HypA from Betaproteobacteria is a hydrogenase maturation factor, one of a family of proteins that help deliver nickel to hydrogenases.

Target sequence: MHELSLAENVIRIVESAAQRAKAQRVSRVRLAIGALAHVDADTLQFCCTLAARQTLLAEAQFEIEQTPGRAHCASCQLDVELNQIGFPCPHCGGFELQVIAGEEMQVLEITVA

Starting minibinder, 73 residues: QKELEKKVKEKLTPENPGAFIAKILIRIALSVKSREEFLEITNELRKVMEKFSDDEEEKEYNKLVVEVLAPLL

Folding the sequences together gives this model.
């Protein structure tokens, strides 16, 4: 499951950063997830809470925000916003779309205690 | 934790359809107060996997690891 593997990666990244900062626990993690990343945000949040058990993040709040997707439409020769994979170009209804942004996950902020 | 990891490896074929599943399940097992709590949490995970995963090997591996860990609690 994509969300579970992402959650484990989040925990590893945040724990490494918290250890370098010599923090004893993490209280909050802010994540950005692209609209085109094939990731359900509520599922990702649940998976993060499971993956965080027995780590520095065991009591952390995971806050997930979505970033817009962008794609180039070959038919329109325009860059358009897409918020769901498989949807047509909002300007022309065509499917000749090349994703240019919105497929990534990023840790935005870590709050330590 | 290392003892639980060893027991998981001893009881399961070393096919790892998600490098992280056993790690997460072991951490759940270490954090709960009872077998009953473990099964409640892992049942919620199972439901999420059935809804959002299309990887049948991943679902089977999750089930097998739960079956190895639950009796140890």
């Amino acid at each position: 499951m994509h969300e579970l593997s992402l959650a484990e990666n989040v925990i590893r990244i945040v724990e490494s950063a918290a250890q370098r900062a010599k923090a004893q626990r993490v209280s909050r993690v802010r994540l950005a997830i692209g609209a085109l990343a094939h990731v359900d945000a509520d599922t990702l949040q649940f998976c993060c809470t499971l993956a965080a058990r027995q780590t520095l993040l065991a009591e952390a709040q995971f806050e997930i925000e979505q970033t817009p997707g962008r794609a180039h439409c070959a038919s329109c020769q325009l860059d358009v916003e897409l918020n769901q994979i498989g949807f047509p170009c909002p300007h022309c209804g065509g499917f000749e779309l090349q994703v240019i942004a919105g497929e990534e996950m990023q840790v935005l902020e870590i709050t330590v205690a | 934790q290392k003892e639980l990891e060893k027991k998981v490896k001893e009881k399961l074929t070393p096919e790892n359809p998600g490098a992280f599943i056993a790690k997460i399940l072991i951490r759940i097992a270490l954090s709960v107060k009872s077998r009953e709590e473990f099964l409640e949490i892992t049942n919620e995970l199972r439901k999420v996997m059935e809804k959002f995963s299309d990887d049948e090997e991943e679902k089977e591996y999750n089930k097998l690891v739960v079956e190895v860990l639950a009796p140890l609690l």

The starting binder covers the target's N-terminus and neighbouring helices, where hydrophobic Met1, Leu4, Phe46 and Leu50 lie near charged Glu8 and Arg53. Nothing here is measured; every structure and outcome is predicted. Each step mutates the parent, meaning the best design so far.

## Step 1: F52K

Q: Binder Phe52, in helix 2, rests against target Asp40 and Thr43. Does F52K make a worse binder?

A: No, it is predicted to bind better and becomes the parent. Lys52 keeps target Thr43, reaches Met1 and forms a salt bridge with Glu3. A positive charge probably suits this acidic neighbourhood better than a ring does.

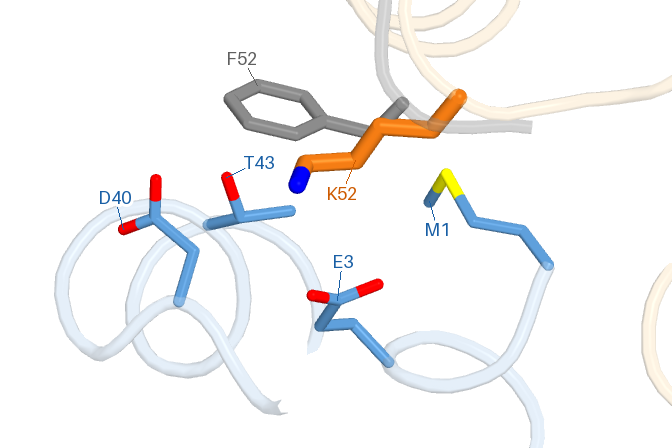
F52K, with the old side chain gray, the new one orange, and target Met1, Glu3, Asp40 and Thr43 blue. Each close-up shows one of several predicted models, with close polar atoms joined by dashes; the text follows the consensus of the predictions, so the two can differ.

## Step 2: R27H, E57R

Q: Binder Arg27, in helix 1, pairs with target Glu8 and hydrogen-bonds to Ala51's backbone. Binder Glu57, in helix 3, bonds to target Met1's backbone. Would R27H with E57R loosen the grip?

A: Yes, the predicted grip loosens greatly. No reliable pose emerges. Shorter, mostly neutral histidine may lose the salt bridge, but the charge reversal could also matter.

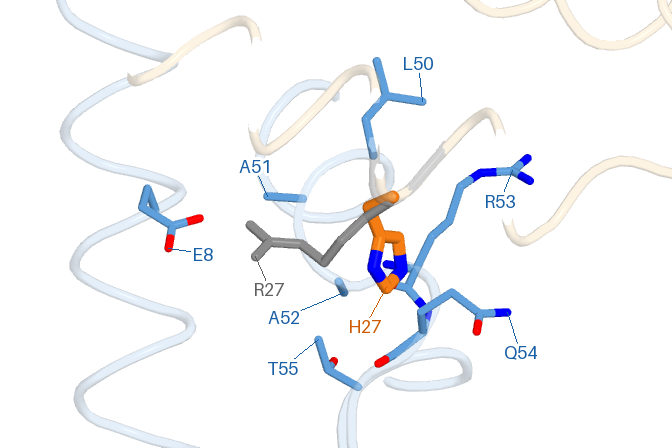
R27H, overlaid on the parent's pose, near target Glu8, Ala51 and Arg53.

## Step 3: R27Y, L45I

Q: R27Y replaces the same arginine, while L45I alters a helix 2 residue touching target Leu4, Phe46 and Leu50. Claim: this variant beats the parent. Agree or disagree?

A: Disagree; predicted binding is far worse, and its placement is uncertain. Losing arginine's charge is again a suspect, though isoleucine may also fit poorly.

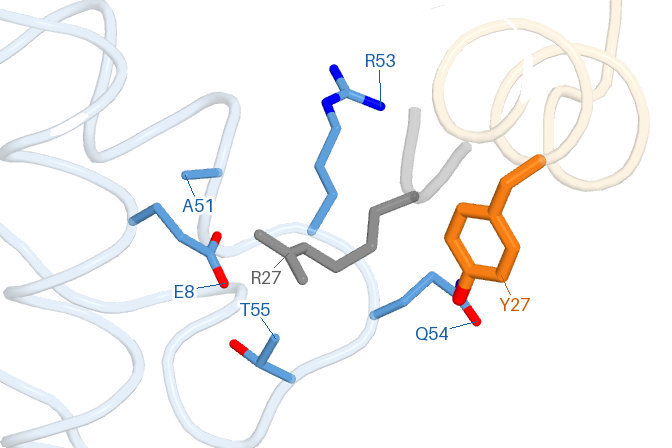
R27Y, overlaid on the parent's pose, near target Glu8, Ala51 and Gln54.

## Step 4: I24G, V48L, E57A

Q: Binder Ile24 touches target Leu4, Leu50 and Ala51; binder Val48 meets target Met1 and Phe46; binder Glu57 holds target Met1. How do I24G, V48L and E57A affect binding?

A: Very unfavourably, in the prediction. No dependable pose shows why, though glycine removes a hydrophobic side chain and may destabilise helix 1.

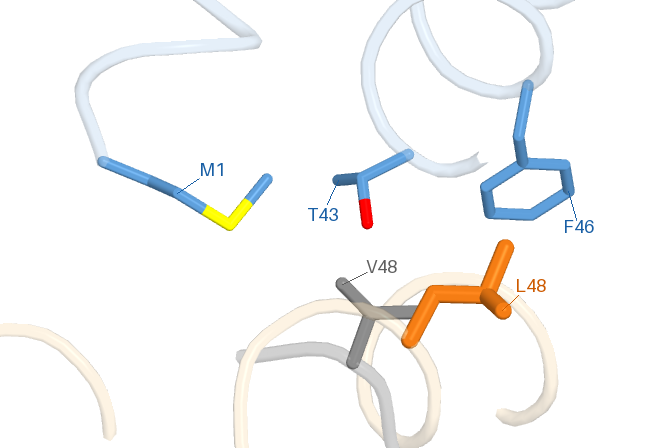
V48L, overlaid on the parent's pose, with target Met1, Thr43 and Phe46.

## Step 5: I21V, M49L, E57M

Q: Binder Ile21 and Met49 only graze target Leu4 and Met1, respectively, while binder Glu57 bonds to that methionine's backbone. Is the binder worse after I21V, M49L and E57M?

A: Yes, it is predicted to be far worse and cannot be placed confidently. Methionine cannot replace glutamate's hydrogen bond, but altered packing within the binder is also plausible.

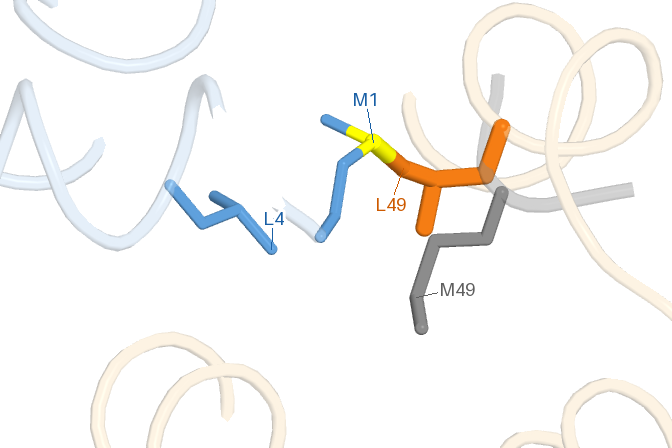
M49L beside target Met1 and Leu4.

## Step 6: L4P, P17G

Q: Binder Leu4 and Pro17 lie in loops without lasting target contacts. Would L4P with P17G lose grip?

A: No, the predicted grip tightens greatly, and both mutations carry forward. The pose shifts: binder Pro4 nestles against target Val112, their backbones hydrogen-bonded. Binder Lys6 pairs backbones with target Ile110, and binder Val8 meets target Val107. Proline's rigidity and glycine's flexibility may together let this segment lie along the target's strand, though neither is tested alone.

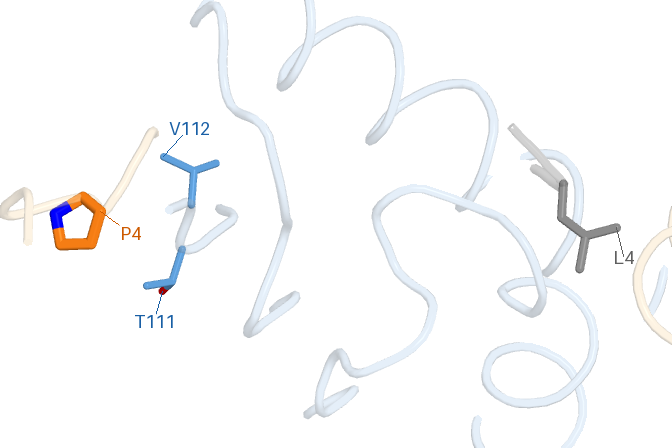
L4P near target Thr111 and Val112, with the old binder overlaid on the new pose.

## Step 7: P14I

Q: Binder Pro14, in a loop, sits against target His2 and Leu6. Claim: P14I improves binding. Agree or disagree?

A: Disagree; predicted binding is much worse. Ile14 touches target Leu6 and Met105, but binder Glu15 loses hydrogen bonds to target Ser5 and Asn9. Proline probably shapes the loop for its neighbour.

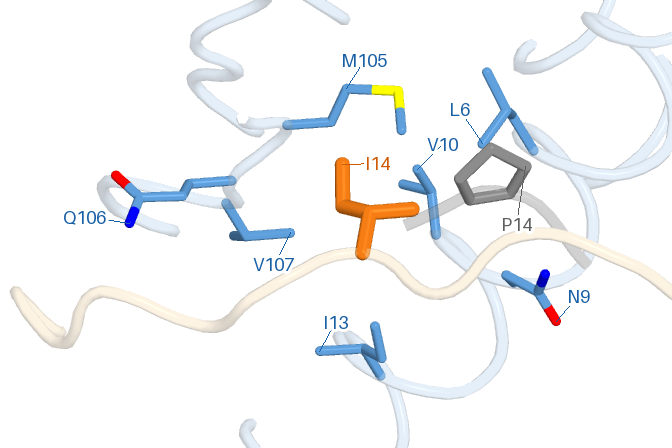
P14I near target Leu6, Asn9 and Met105, with the old binder overlaid on the new pose.

## Step 8: V8H, I24Y, E57D

Q: Binder Val8 lies against target Val107, Glu109 and Ile110; binder Ile24 against target Leu4, Glu8 and Ala51. Binder Glu57 still bonds to target Met1. What effect do V8H, I24Y and E57D have?

A: Predicted binding suffers badly, leaving no trustworthy pose. The rings may crowd sites suited to compact aliphatic groups, and aspartate may lack reach.

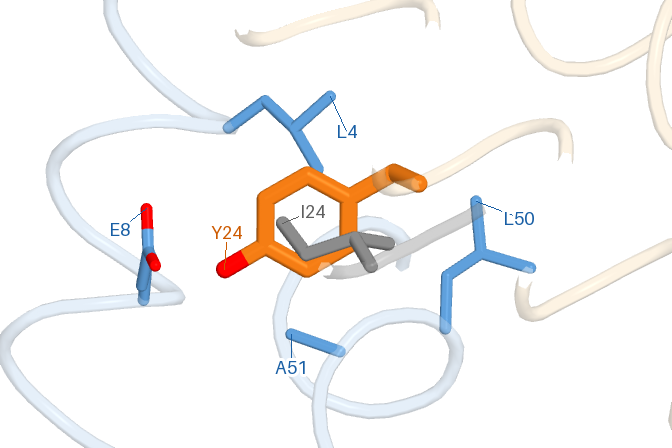
I24Y among target Leu4, Glu8, Leu50 and Ala51.

## Step 9: V8Y, K52F, S53L

Q: Binder Val8 lines the target's strand, binder Lys52 pairs with target Glu3, and binder Ser53 brushes target Met1. Do V8Y, K52F and S53L make a worse binder?

A: Yes, far worse by prediction, with the pose unresolved. Undoing step 1 removes a salt-bridging charge, though either other mutation could contribute.

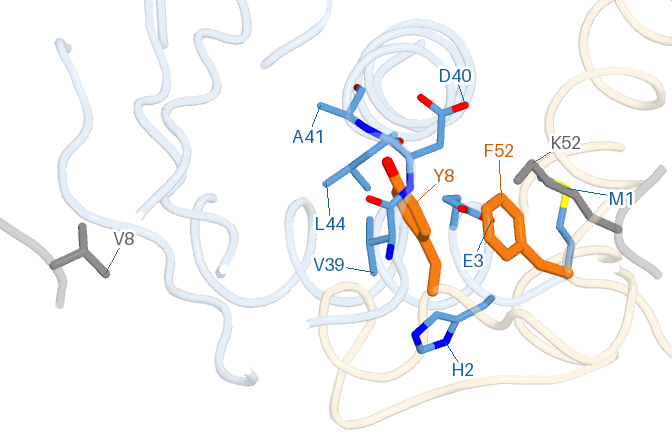
V8Y and K52F, overlaid on the parent's pose, with target Met1, Glu3 and Asp40.

## Step 10: E5S, E10L

Q: In the binder's strands, Glu5 sits near like-charged target Glu109, while Glu10 touches target Ile13 and pairs backbones with target Val107. Would E5S with E10L weaken the grip?

A: Yes, the modelled grip weakens sharply. Ser5 hydrogen-bonds to target Glu109 and Leu10 keeps the old contacts, but binder Lys9 loses backbone bonds to target Val107 and Leu108. Disturbed strand pairing seems to outweigh any relief from repulsion.

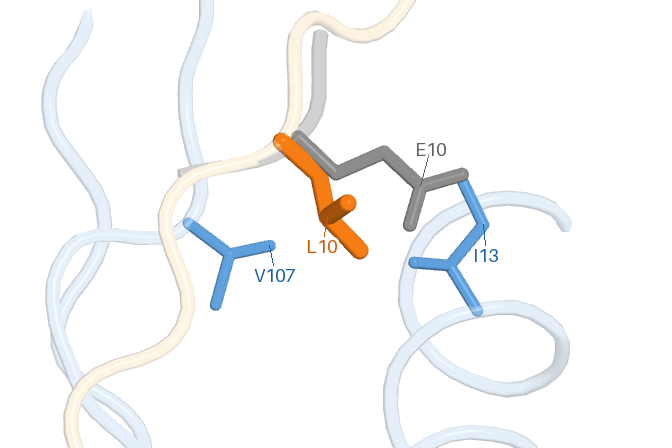
E10L beside target Ile13 and Val107.

## Step 11: I41Y

Q: Binder Ile41, in helix 2, leans on target Leu50. Claim: I41Y gives a better binder. Agree or disagree?

A: Disagree; it is expected to bind far worse. Tyr41 keeps that contact and hydrogen-bonds to target Arg53, while binder Glu15 and Lys52 lose target Asn9 and Thr43, respectively. These contacts do not readily explain so large a drop.

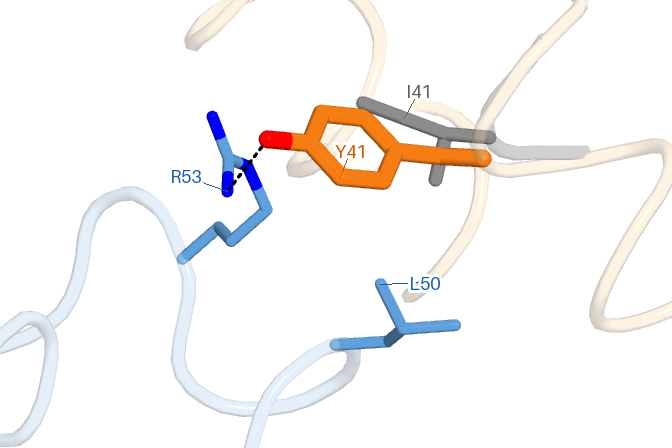
I41Y beside target Leu50 and Arg53.

## Step 12: F20Y, M49F, N62F

Q: Binder Phe20, in helix 1, covers target Leu4, Ser5 and Glu8. Binder Met49 touches target Met1, and binder Asn62, in helix 3, has no stable target contact. How do F20Y, M49F and N62F affect binding?

A: Favourably: predicted binding improves, and this becomes the parent. Tyr20 adds a hydrogen bond to target Met1's backbone, Phe49 spans target Met1 and Leu4, and Phe62 stays off the interface. The hydroxyl and fuller packing may both help, but their contributions are not separated.

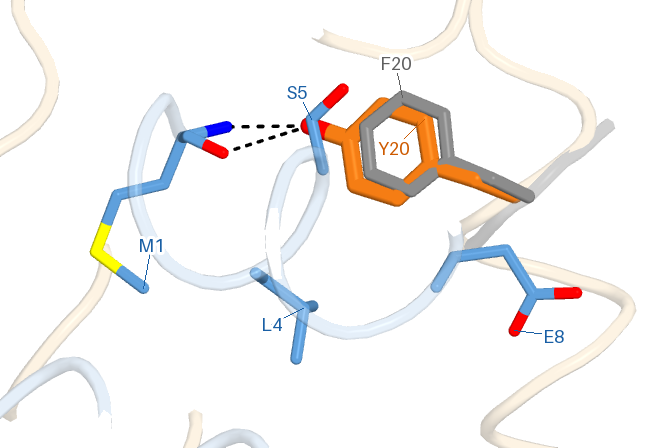
F20Y with target Met1, Leu4, Ser5 and Glu8.

## Step 13: E3A

Q: Near the binder's N-terminus, Glu3 forms a salt bridge with target Arg25 and a hydrogen bond with target Ser27. Is the binder worse after E3A?

A: No, predicted binding is about the same, and the parent stays. Ala3 merely skims target Thr111 and Val112. The lost polar contacts probably add little because water competes for them.

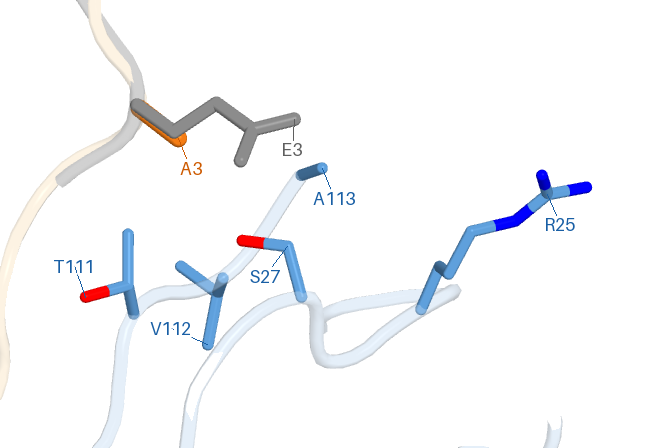
E3A with target Arg25, Ser27, Thr111 and Val112.

## Step 14: E3D, T13K

Q: E3D shortens that same glutamate, and T13K replaces a loop residue whose backbone bonds to target Asn9. Would this variant lose grip?

A: Yes, its predicted grip loosens. Neither new residue holds the target, the pose moves, and binder Pro4 leaves target Val112. Since alanine is tolerated at position 3, T13K is the likelier cause.

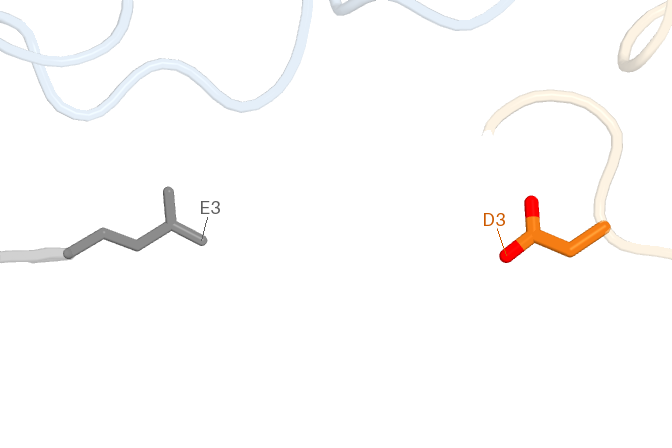
E3D, with the old binder overlaid on the new pose.

## Step 15: K7R, F49I

Q: Binder Lys7, in a strand, scarcely reaches target Leu108 and Glu109; binder Phe49 contacts target Met1 and Leu4. Claim: K7R with F49I beats the parent. Agree or disagree?

A: Disagree; predicted binding is about equal, so neither is kept. Arg7 remains peripheral, and Ile49 retains only target Met1, suggesting that the ring is dispensable here.

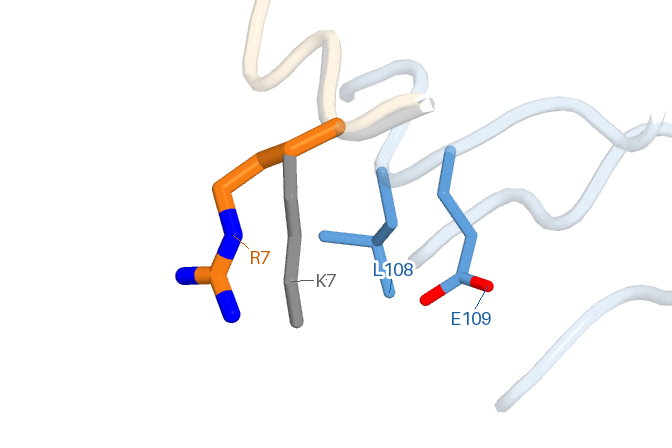
K7R beside target Leu108 and Glu109.

## Step 16: R27M

Q: Binder Arg27 engages target Glu8 and Ala51's backbone while resting on target Gln54 and Thr55. What is the effect of R27M?

A: Strongly unfavourable, as computed. Met27 touches only target Leu4, and binder Glu10, Leu12 and Glu15 also lose contacts. This single mutation suggests that arginine's charged, hydrogen-bonding tip anchors the interface, consistent with steps 2 and 3.

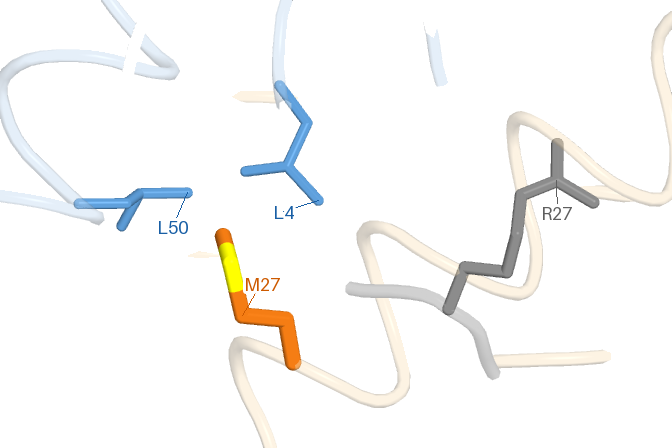
R27M near target Leu4 and Leu50, with the old binder overlaid on the new pose.

## The resulting design

The best design carries L4P, P17G, F20Y, M49F, F52K and N62F, and is predicted to bind far better than the start.

Final sequence: QKEPEKKVKEKLTPENGGAYIAKILIRIALSVKSREEFLEITNELRKVFEKKSDDEEEKEYFKLVVEVLAPLL

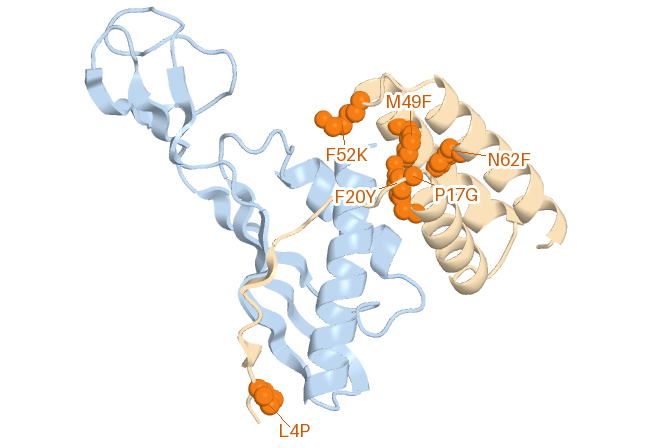
The final complex, with the target pale blue, the binder pale orange and side chains that differ from the start as orange spheres.

## What this target wants

On the target's helical face, the predictions favor positive charges opposite its glutamates: binder Arg27 for target Glu8, and binder Lys52 for target Glu3. They favor hydrophobic groups at binder positions 24, 41, 45, 48 and 49 over target Met1, Leu4, Phe46 and Leu50, with binder Tyr20 offering a hydrogen bond.

They also favor an extended binder segment pairing backbones with the target's strand from Met105 to Val112, apparently helped by binder Pro4 and Gly17 together, with Pro14 shaping the loop.

Binder positions 3, 7 and 49 allow some variation. The predictions argue against replacing binder Arg27 or Pro14, putting tyrosine at position 41, or disturbing the strand pairing. Rings at binder positions 8 and 24 also look risky, though that evidence comes only from combined mutations.